Interviewer: What is the target?

Designer: CyaY, an iron-sulfur cluster assembly protein from Gammaproteobacteria and a relative of frataxin. The site is mainly a set of strands and their connecting loops.

Interviewer: The target sequence is MEAQEFHAKADELFLAIEQWLETESDDIDFESQEGLLTIILPNTQRLIFSRQTSLGEIWLASPQGAYHFQYQNGAWRTRQDQLLLETLVAIVEAQANIRLDLTHFGK

The starting antibody Fv is VH: QVQLQQWGAGLLKPSETLSLTCGVYGESLDDYFWSWVRQPPGKRLEWIGEIIHNELTEYHPSLKSRVTISLDMSKNQFSLNLTSVTAADTAVYFCARIDWDDNRGLDPWGQGTLVTVSS VL: DIQMTQSPSFVSASVGDRVTITCRASQGIGKNLAWYQQKPGKAPKLVIYAASSLQSGVPSRFSGSGSGTEFTLTISSLQPEDFATYYCQHNGLAASFGQGTKLEIK

Predicted complex (target, then binder):
């Protein structure tokens, strides 16, 4: 994937995640830096998405583990075929007991 | 098979800058995250910091004002700089790979470098 | 930040003994916990990852358990090469170590 296309898809993803989380809960905050999206949970734990442009990957760091996602078949997924959004749902529920509704993503 | 080898000056005077380098063999720096850990003689392991992204670092709050971790992609190396050293910075310093796939932790580690700050 | 507390700090034991070391996290970390063995003058060596998974090349007498905030490392029958210091570690962003447990020959 070319770097320009990667950044366009990553921008689209980060914006959609922010809009979705704002709709799902008032208790989640965000910080943005170049190439990073930090999600701040009510328990003050952080989830950090980072762009690895040279690899064409988005990396997620969390208290429960880290994940490397590639854009394949219309979705961001790990080499083990774990979907990014499903992973995020599981982490947020485990860390903050906040349920996220995937059917609301991208609306 | 990944191996880490580290080098740098092991004897410093107070106020000098500690500078260590870790060479990564068998894989690219792009594939993982990288960390420095130290251990004062007879004491516990102390995390110094890590580099998460080519440009982003996280540091122990007590060291943040003095520490820099950086990558050199052309040499497949990463480095530690710690300014204004004192006797309290005497320790064995280790580099390590952070392998977050499968929550594997720090593996492998460099061989360690004893840094002594003379009085 | 997540703080890791180990107990006991010190164990005196004999070859053949069963030893249990515990580690507590100040906040839930799922199974994102590693155990390391360190011998004097050497780098730490990964023993257990993901709370309970045995690292390749580590003897099966080592086992780990736990999730959330409470974790245990067990050595079922001590061997001479097992006398070392053991550390738990939360392996996530801004990793942190327990204070260590020194296992000595009785």
């Amino acid at each position: 994937m070319e770097a320009q296309e990667f950044h366009a898809k990553a921008d689209e993803l980060f914006l959609a995640i922010e809009q979705w989380l704002e709709t799902e809960s008032d208790d989640i905050d965000f910080e943005s830096q170049e190439g990073l999206l930090t999600i701040i949970l009510p328990n003050t734990q952080r989830l950090i998405f980072s762009r690895q442009t040279s690899l064409g990957e988005i990396w997620l760091a969390s208290p429960q583990g880290a994940y490397h996602f590639q854009y394949q078949n219309g979705a961001w997924r790990t080499r083990q075929d774990q979907l990014l959004l499903e992973t995020l749902v599981a982490i947020v529920e485990a860390q903050a007991n906040i349920r996220l509704d995937l059917t609301h993503f991208g609306k | 098979q990944v191996q880490l080898q580290q080098w740098g000056a092991g004897l410093l005077k107070p106020s000098e800058t500690l500078s260590l380098t870790c060479g990564v063999y068998g894989e690219s720096l792009d594939d993982y995250f990288w960390s420095w850990v130290r251990q004062p003689p007879g004491k516990r392991l102390e995390w110094i910091g890590e580099i998460i992204h080519n440009e982003l670092t996280e540091y122990h709050p007590s060291l943040k004002s003095r520490v820099t971790i950086s990558l050199d992609m052309s040499k497949n190396q990463f480095s530690l700089n710690l300014t204004s050293v004192t006797a309290a910075d005497t320790a064995v310093y280790f580099c390590a790979r952070i392998d977050w796939d499968d929550n594997r932790g720090l593996d492998p580690w460099g061989q360690g470098t004893l840094v002594t700050v003379s009085s | 930040d997540i703080q890791m507390t180990q107990s006991p700090s010190f164990v005196s034991a004999s070859v053949g003994d069963r030893v249990t070391i515990t580690c507590r996290a100040s906040q839930g970390i799922g199974k994102n916990l590693a155990w390391y063995q360190q011998k004097p003058g050497k780098a730490p060596k990964l023993v257990i990852y993901a709370a309970s998974s045995l690292q390749s090349g580590v003897p099966s007498r080592f086992s780990g358990s736990g999730s959330g905030t409470e974790f245990t490392l067990t050595i079922s029958s001590l061997q001479p090469e097992d006398f070392a210091t053991y550390y738990c570690q939360h392996n996530g962003l801004a990793a942190s170590f327990g204070q260590g447990t020194k296992l000595e020959i009785k």

How should I read the results?

Designer: Every structure and outcome here is computed, and none is measured. Numbering runs sequentially along each chain, and each candidate is built on, and compared with, the running best.

Interviewer: What does heavy p.Asp101Gly + p.Asn103Ser do?

Designer: In CDR-H3, Asp101 grazes target His68 and Arg79, while Asn103 brushes target residues 64 to 66. Computed binding goes down, and no reliable pose emerges. Smaller side chains may leave the loop too loose.

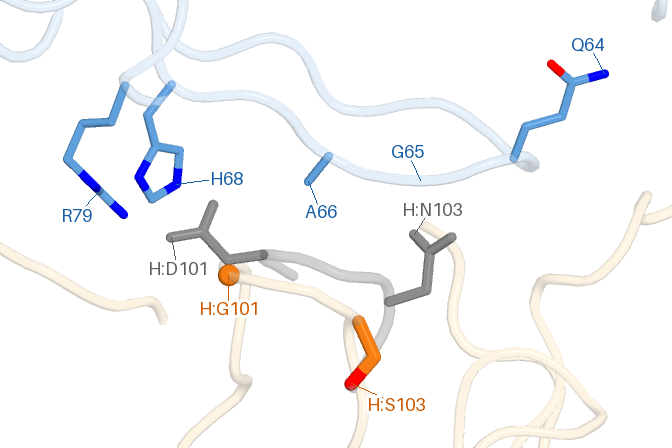
Heavy p.Asp101Gly + p.Asn103Ser, overlaid on the earlier pose near target Ala66, His68 and Arg79, with old side chains gray, new ones orange and target residues blue. The close-ups each come from a single predicted structure, whose polar contacts are dashed; only those that persist from model to model count as bonds in the text.

Interviewer: And heavy p.Asp31Phe + light p.Leu93Tyr?

Designer: Heavy Asp31 in CDR-H1 skims target Trp59; light Leu93 in CDR-L3 rests on target Ile48 and Ala61. Computed binding goes down, with placement uncertain. Either new ring could be too bulky.

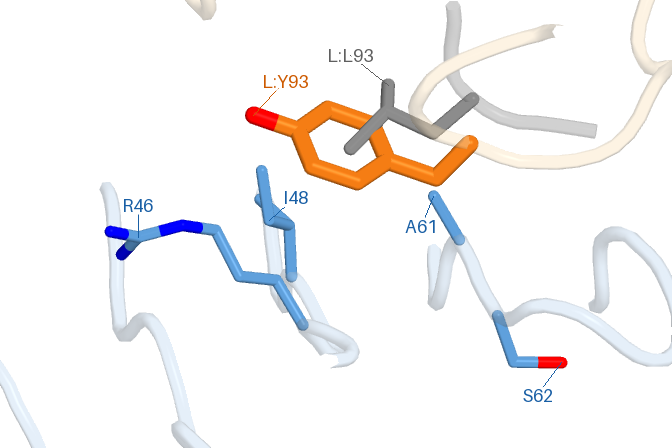
Light p.Leu93Tyr beside target Arg46, Ile48 and Ala61.

Interviewer: What about light p.Leu93Trp alone?

Designer: It replaces the same leucine against target Ile48 and Ala61. Down goes computed binding, without a dependable pose. This hydrophobic patch probably lacks room for a large ring.

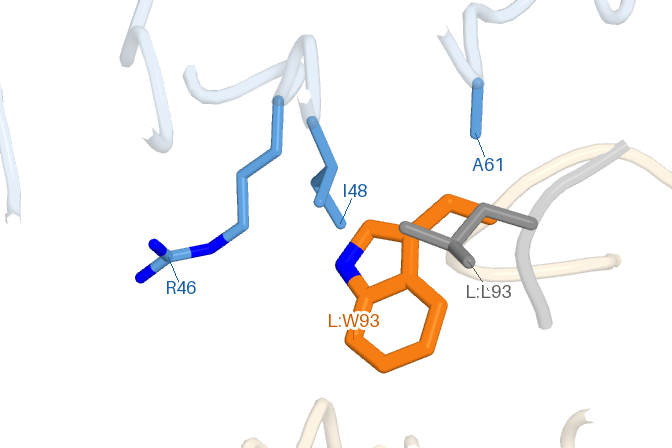
Light p.Leu93Trp near target Arg46, Ile48 and Ala61.

Interviewer: How does heavy p.His53Pro + p.Glu55Gly + p.Leu56Gly fare?

Designer: In CDR-H2, His53 grazes target residues 50 to 52, Glu55 has no stable partner, and Leu56 lies against target Leu36. Computed binding holds about level, so the running best stands. Gly56 hardly reaches Leu36, but heavy Glu58 now meets target Ile48 and light Leu93 meets target Arg46, perhaps compensating.

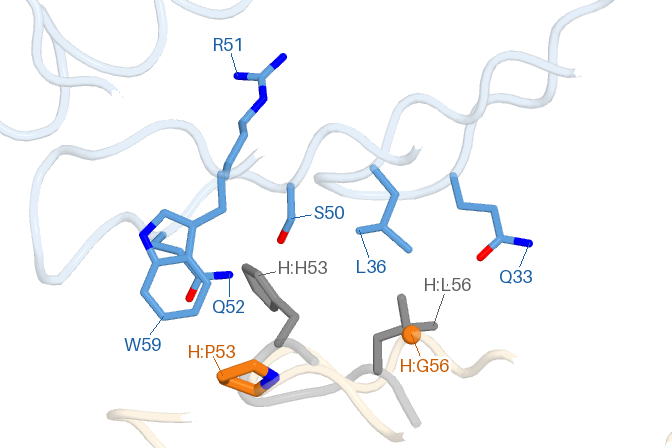
Heavy p.His53Pro + p.Leu56Gly near target Leu36, Ser50, Arg51 and Gln52.

Interviewer: Take heavy p.Asp30His + p.Asn103Arg.

Designer: Asp30 only brushes target Trp59, and Asn103 the target loop around Gly65. Computed binding goes down. With the pose unsettled, I can only suspect that arginine is too long there.

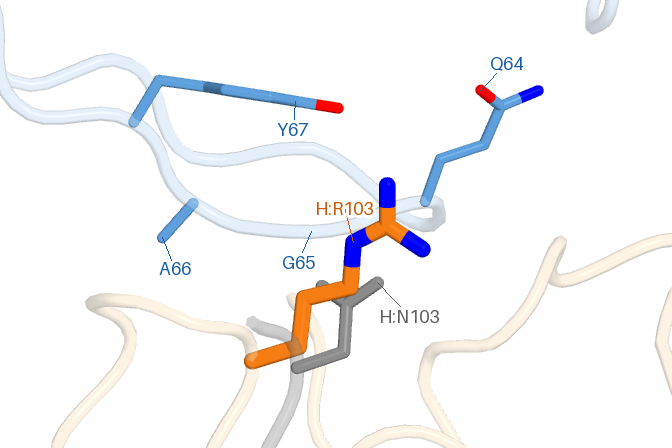
Heavy p.Asn103Arg beside target Gln64, Gly65, Ala66 and Tyr67.

Interviewer: What happens with heavy p.Asp30Gly + heavy p.Asp101Leu + light p.Gly28Lys?

Designer: Both aspartates touch the target faintly, while the backbone of light Gly28 in CDR-L1 hydrogen-bonds to target Gln95. The trio sends computed binding down and gives no trustworthy pose. Losing glycine's flexibility might disturb that bond.

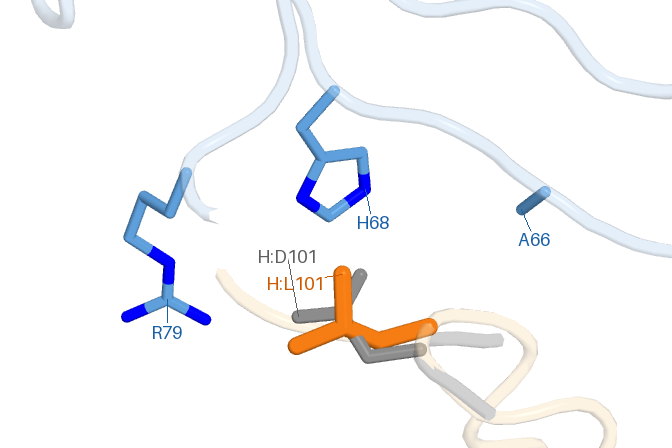
Heavy p.Asp101Leu near target Ala66, His68 and Arg79.

Interviewer: And heavy p.Trp100Phe + heavy p.Asp101His + light p.His90Asp?

Designer: Heavy Trp100 covers target Ala61 and Ala66, heavy Asp101 skims target His68, and light His90 hydrogen-bonds to the target's Pro63 backbone. Computed binding goes down, with no convincing pose. Two established contacts are altered together, so either could be responsible.

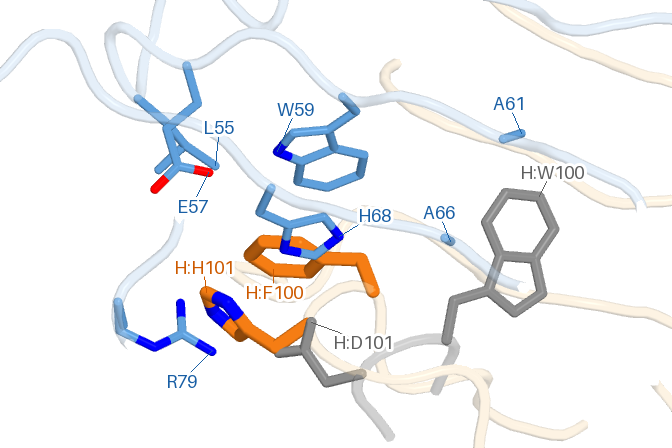
Heavy p.Trp100Phe + p.Asp101His, overlaid on the earlier pose by target Trp59, Ala61, Ala66 and His68.

Interviewer: What comes of light p.Gln27Asn + p.Ile29Leu + p.Leu93Val?

Designer: Gln27 grazes target Asn43 and Gln45, Ile29 grazes target Pro63 and Gln64, and Leu93 sits on target Ile48 and Ala61. Computed binding goes up, making this the running best.

Asn27 hydrogen-bonds to target Gln95, light Leu29 and Ile2 press against Pro63, and Val93 adds target Arg46 to leucine's contacts. Light His90 loses its backbone bond. The light chain seems to fit more closely, though no single replacement can take the credit.

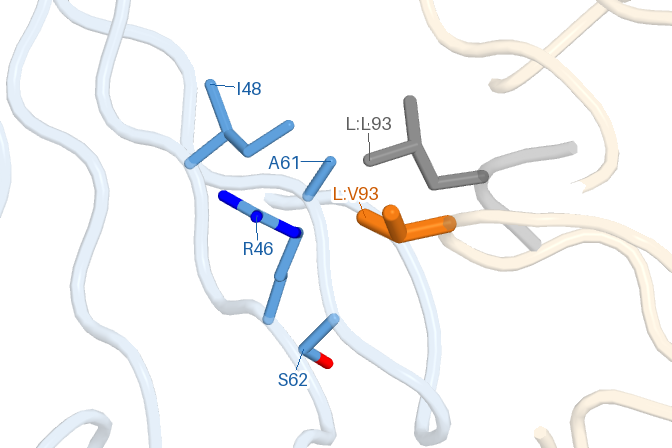
Light p.Leu93Val beside target Arg46, Ile48 and Ala61.

Interviewer: From there, light p.Asn27Phe?

Designer: Asn27 holds that hydrogen bond to target Gln95. Computed binding goes down sharply, and the pose becomes unreliable. Phenylalanine's side chain cannot make the bond and may crowd this polar spot.

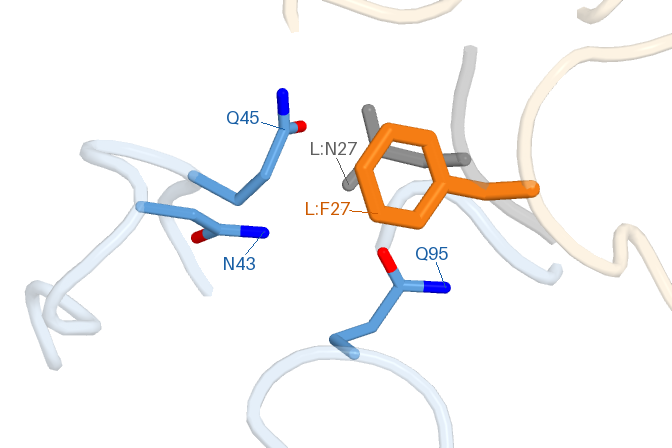
Light p.Asn27Phe near target Asn43, Gln45 and Gln95.

Interviewer: And light p.Leu29Tyr?

Designer: Leu29 nestles against target Pro63. Computed binding goes far down, with no credible pose. Tyrosine is probably too large for the space leucine fills.

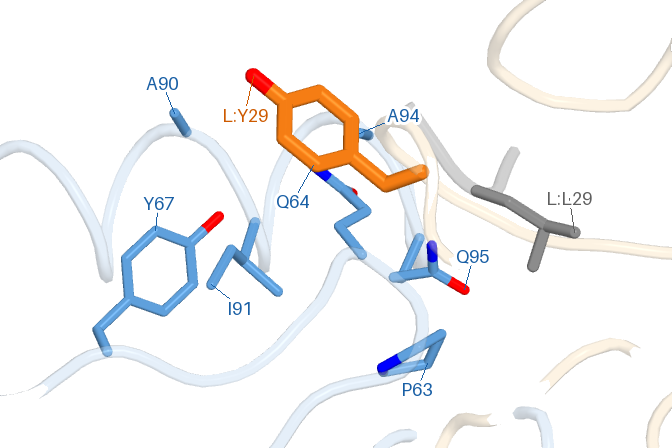
Light p.Leu29Tyr, overlaid on the earlier pose near target Pro63, Gln64 and Gln95.

Interviewer: How about heavy p.Leu56His + p.Asp101Tyr?

Designer: Leu56 leans on target Leu36, and Asp101 now lacks a steady partner. Computed binding goes up, and both replacements join the running best.

His56 keeps the Leu36 contact and hydrogen-bonds to target Gln33. Tyr101 lies against target Trp59, while heavy Trp100 gains a backbone bond to target His68. Both rings plausibly help, since histidine can pack and bond at once, and tyrosine offers tryptophan a broad aromatic surface.

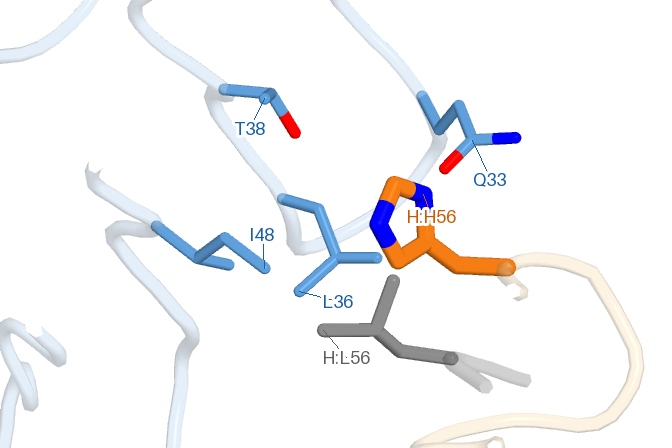
Heavy p.Leu56His beside target Gln33, Leu36, Thr38 and Ile48.

Interviewer: What follows from heavy p.Glu55Gly + heavy p.Trp100Phe + light p.Leu29Val?

Designer: Heavy Glu55 has no lasting contact, heavy Trp100 covers target Ala61 and Ala66, and light Leu29 meets target Pro63. Computed binding goes down steeply.

Phe100 keeps the backbone bond but shifts onto target Trp59 and His68, Val29 scarcely reaches Pro63, and heavy His56 loses its bond to target Gln33. Poorer packing likely outweighs relief of a repulsion between heavy Lys64 and target Arg46.

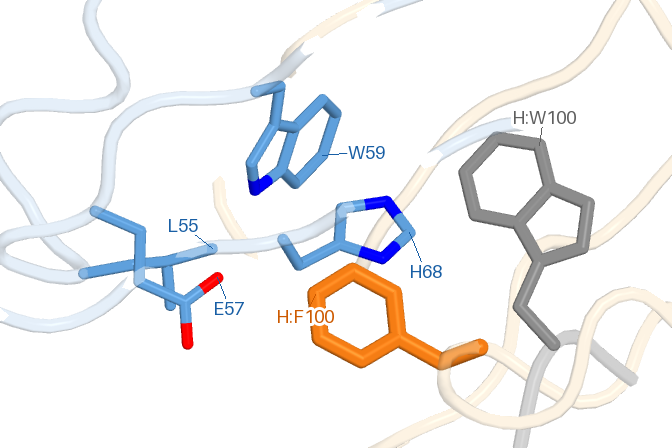
Heavy p.Trp100Phe near target Trp59 and His68, with the old binder overlaid on the new pose.

Interviewer: Consider heavy p.Asn103Ile + light p.Leu29Thr.

Designer: In the running best, heavy Asn103 touches target Ala66 and hydrogen-bonds to its backbone; light Leu29 contacts target Pro63. The pair takes computed binding far down, leaving placement unresolved. Isoleucine lacks the bonding amide, and threonine is shorter and more polar than leucine, so both may cost something.

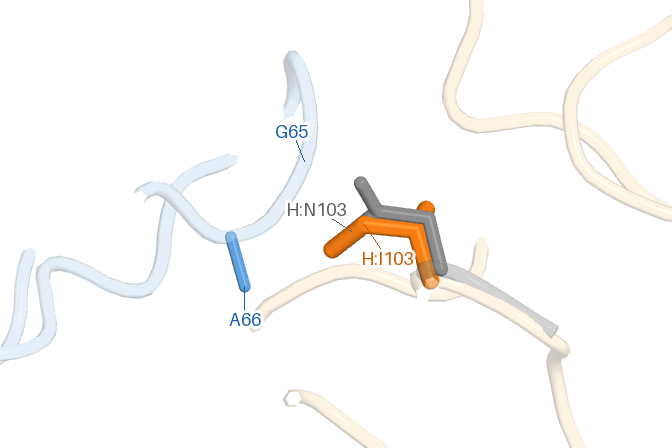
Heavy p.Asn103Ile, overlaid on the earlier pose beside target Gly65 and Ala66.

Interviewer: What of heavy p.His56Leu + light p.Asn27Gln?

Designer: These restore starting residues where heavy His56 bonds to target Gln33 and light Asn27 to target Gln95. Computed binding goes down markedly, with no firm pose. Leucine cannot supply the first bond, and glutamine's extra carbon may misplace the second.

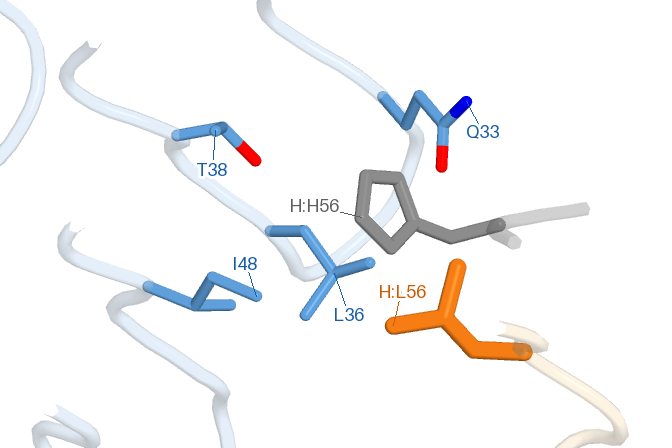
Heavy p.His56Leu near target Gln33, Leu36, Thr38 and Ile48.

Interviewer: And heavy p.Glu58Ser + p.Asn103Ser?

Designer: Glu58 forms a salt bridge with target Arg46 and lies on target Ile48; Asn103 bonds to the target's Ala66 backbone. Computed binding goes down a long way, and the pose is doubtful. Short, uncharged serine probably replaces neither interaction.

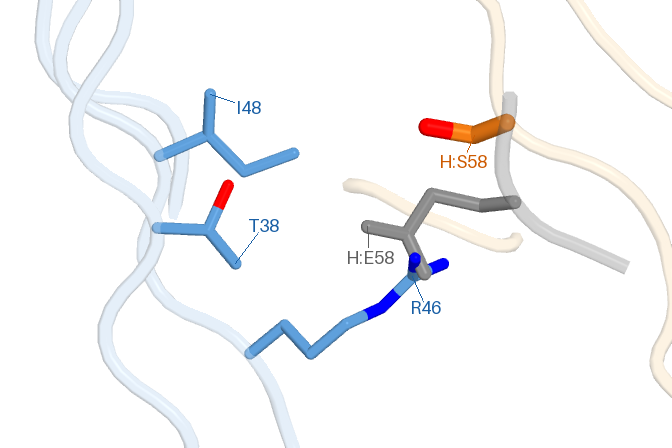
Heavy p.Glu58Ser beside target Thr38, Arg46 and Ile48.

Interviewer: Where does heavy p.Tyr101Asp + light p.Leu29Ile lead?

Designer: Heavy Tyr101 rests on target Trp59, and light Leu29 on target Pro63. With both reverted, computed binding goes down.

Asp101 hydrogen-bonds to target His68, and light His90 touches Pro63 and regains its bond there. But Ile29 only grazes Pro63, and heavy Trp100 loses its backbone bond. The polar gains apparently fail to cover the losses.

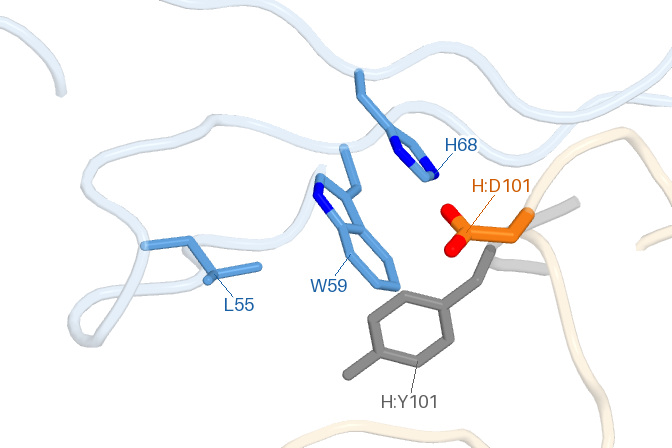
Heavy p.Tyr101Asp near target Leu55, Trp59 and His68.

Interviewer: What does heavy p.Asn54Tyr do?

Designer: Asn54 in CDR-H2 makes no consistent target contact. Computed binding goes up, and this becomes the running best. Tyr54 spreads over target Gly35 and Leu36 and hydrogen-bonds to the target's Arg51 backbone, while heavy Ile52 leaves Leu36. The longer side chain seems to span a gap asparagine could not.

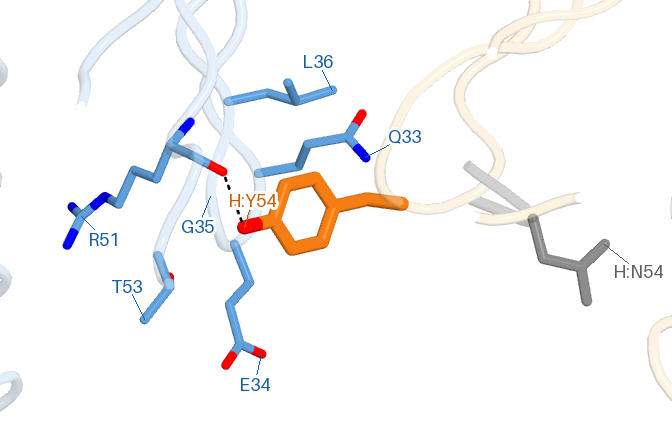
Heavy p.Asn54Tyr near target Gly35, Leu36 and Arg51, with the old binder overlaid on the new pose.

Interviewer: Which design is best overall?

Designer: That one, carrying heavy p.Asn54Tyr + p.Leu56His + p.Asp101Tyr and light p.Gln27Asn + p.Ile29Leu + p.Leu93Val. Computed binding goes far up from the start, and the predicted interface is confident.

Its sequence is VH: QVQLQQWGAGLLKPSETLSLTCGVYGESLDDYFWSWVRQPPGKRLEWIGEIIHYEHTEYHPSLKSRVTISLDMSKNQFSLNLTSVTAADTAVYFCARIDWYDNRGLDPWGQGTLVTVSS VL: DIQMTQSPSFVSASVGDRVTITCRASNGLGKNLAWYQQKPGKAPKLVIYAASSLQSGVPSRFSGSGSGTEFTLTISSLQPEDFATYYCQHNGVAASFGQGTKLEIK

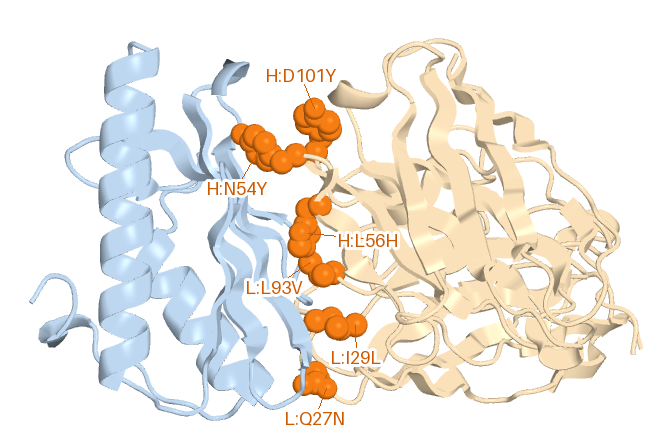
The final complex, target pale blue and binder pale orange, with side chains that differ from the start as orange spheres.

Interviewer: So what does this target want from a binder?

Designer: The predictions favor heavy-chain rings over its exposed hydrophobic residues: Phe33 and Tyr101 on target Trp59, Trp100 on target Ala61 and Ala66, and Tyr54 and His56 around target Leu36. On the light chain they favor modest aliphatic side chains, Leu29 at target Pro63 and Val93 at target Ile48.

Polar partners complete the fit: heavy Glu58 for target Arg46, light Asn27 for target Gln95, and heavy Asn103 and light Asn32 for the target's Ala66 and Pro63 backbones.

The predictions argue against large rings at light 27, 29 and 93. Shrinking heavy Trp100 or light Leu29, or replacing heavy Glu58 or Asn103, also looks unfavorable, though that evidence comes only from combined replacements.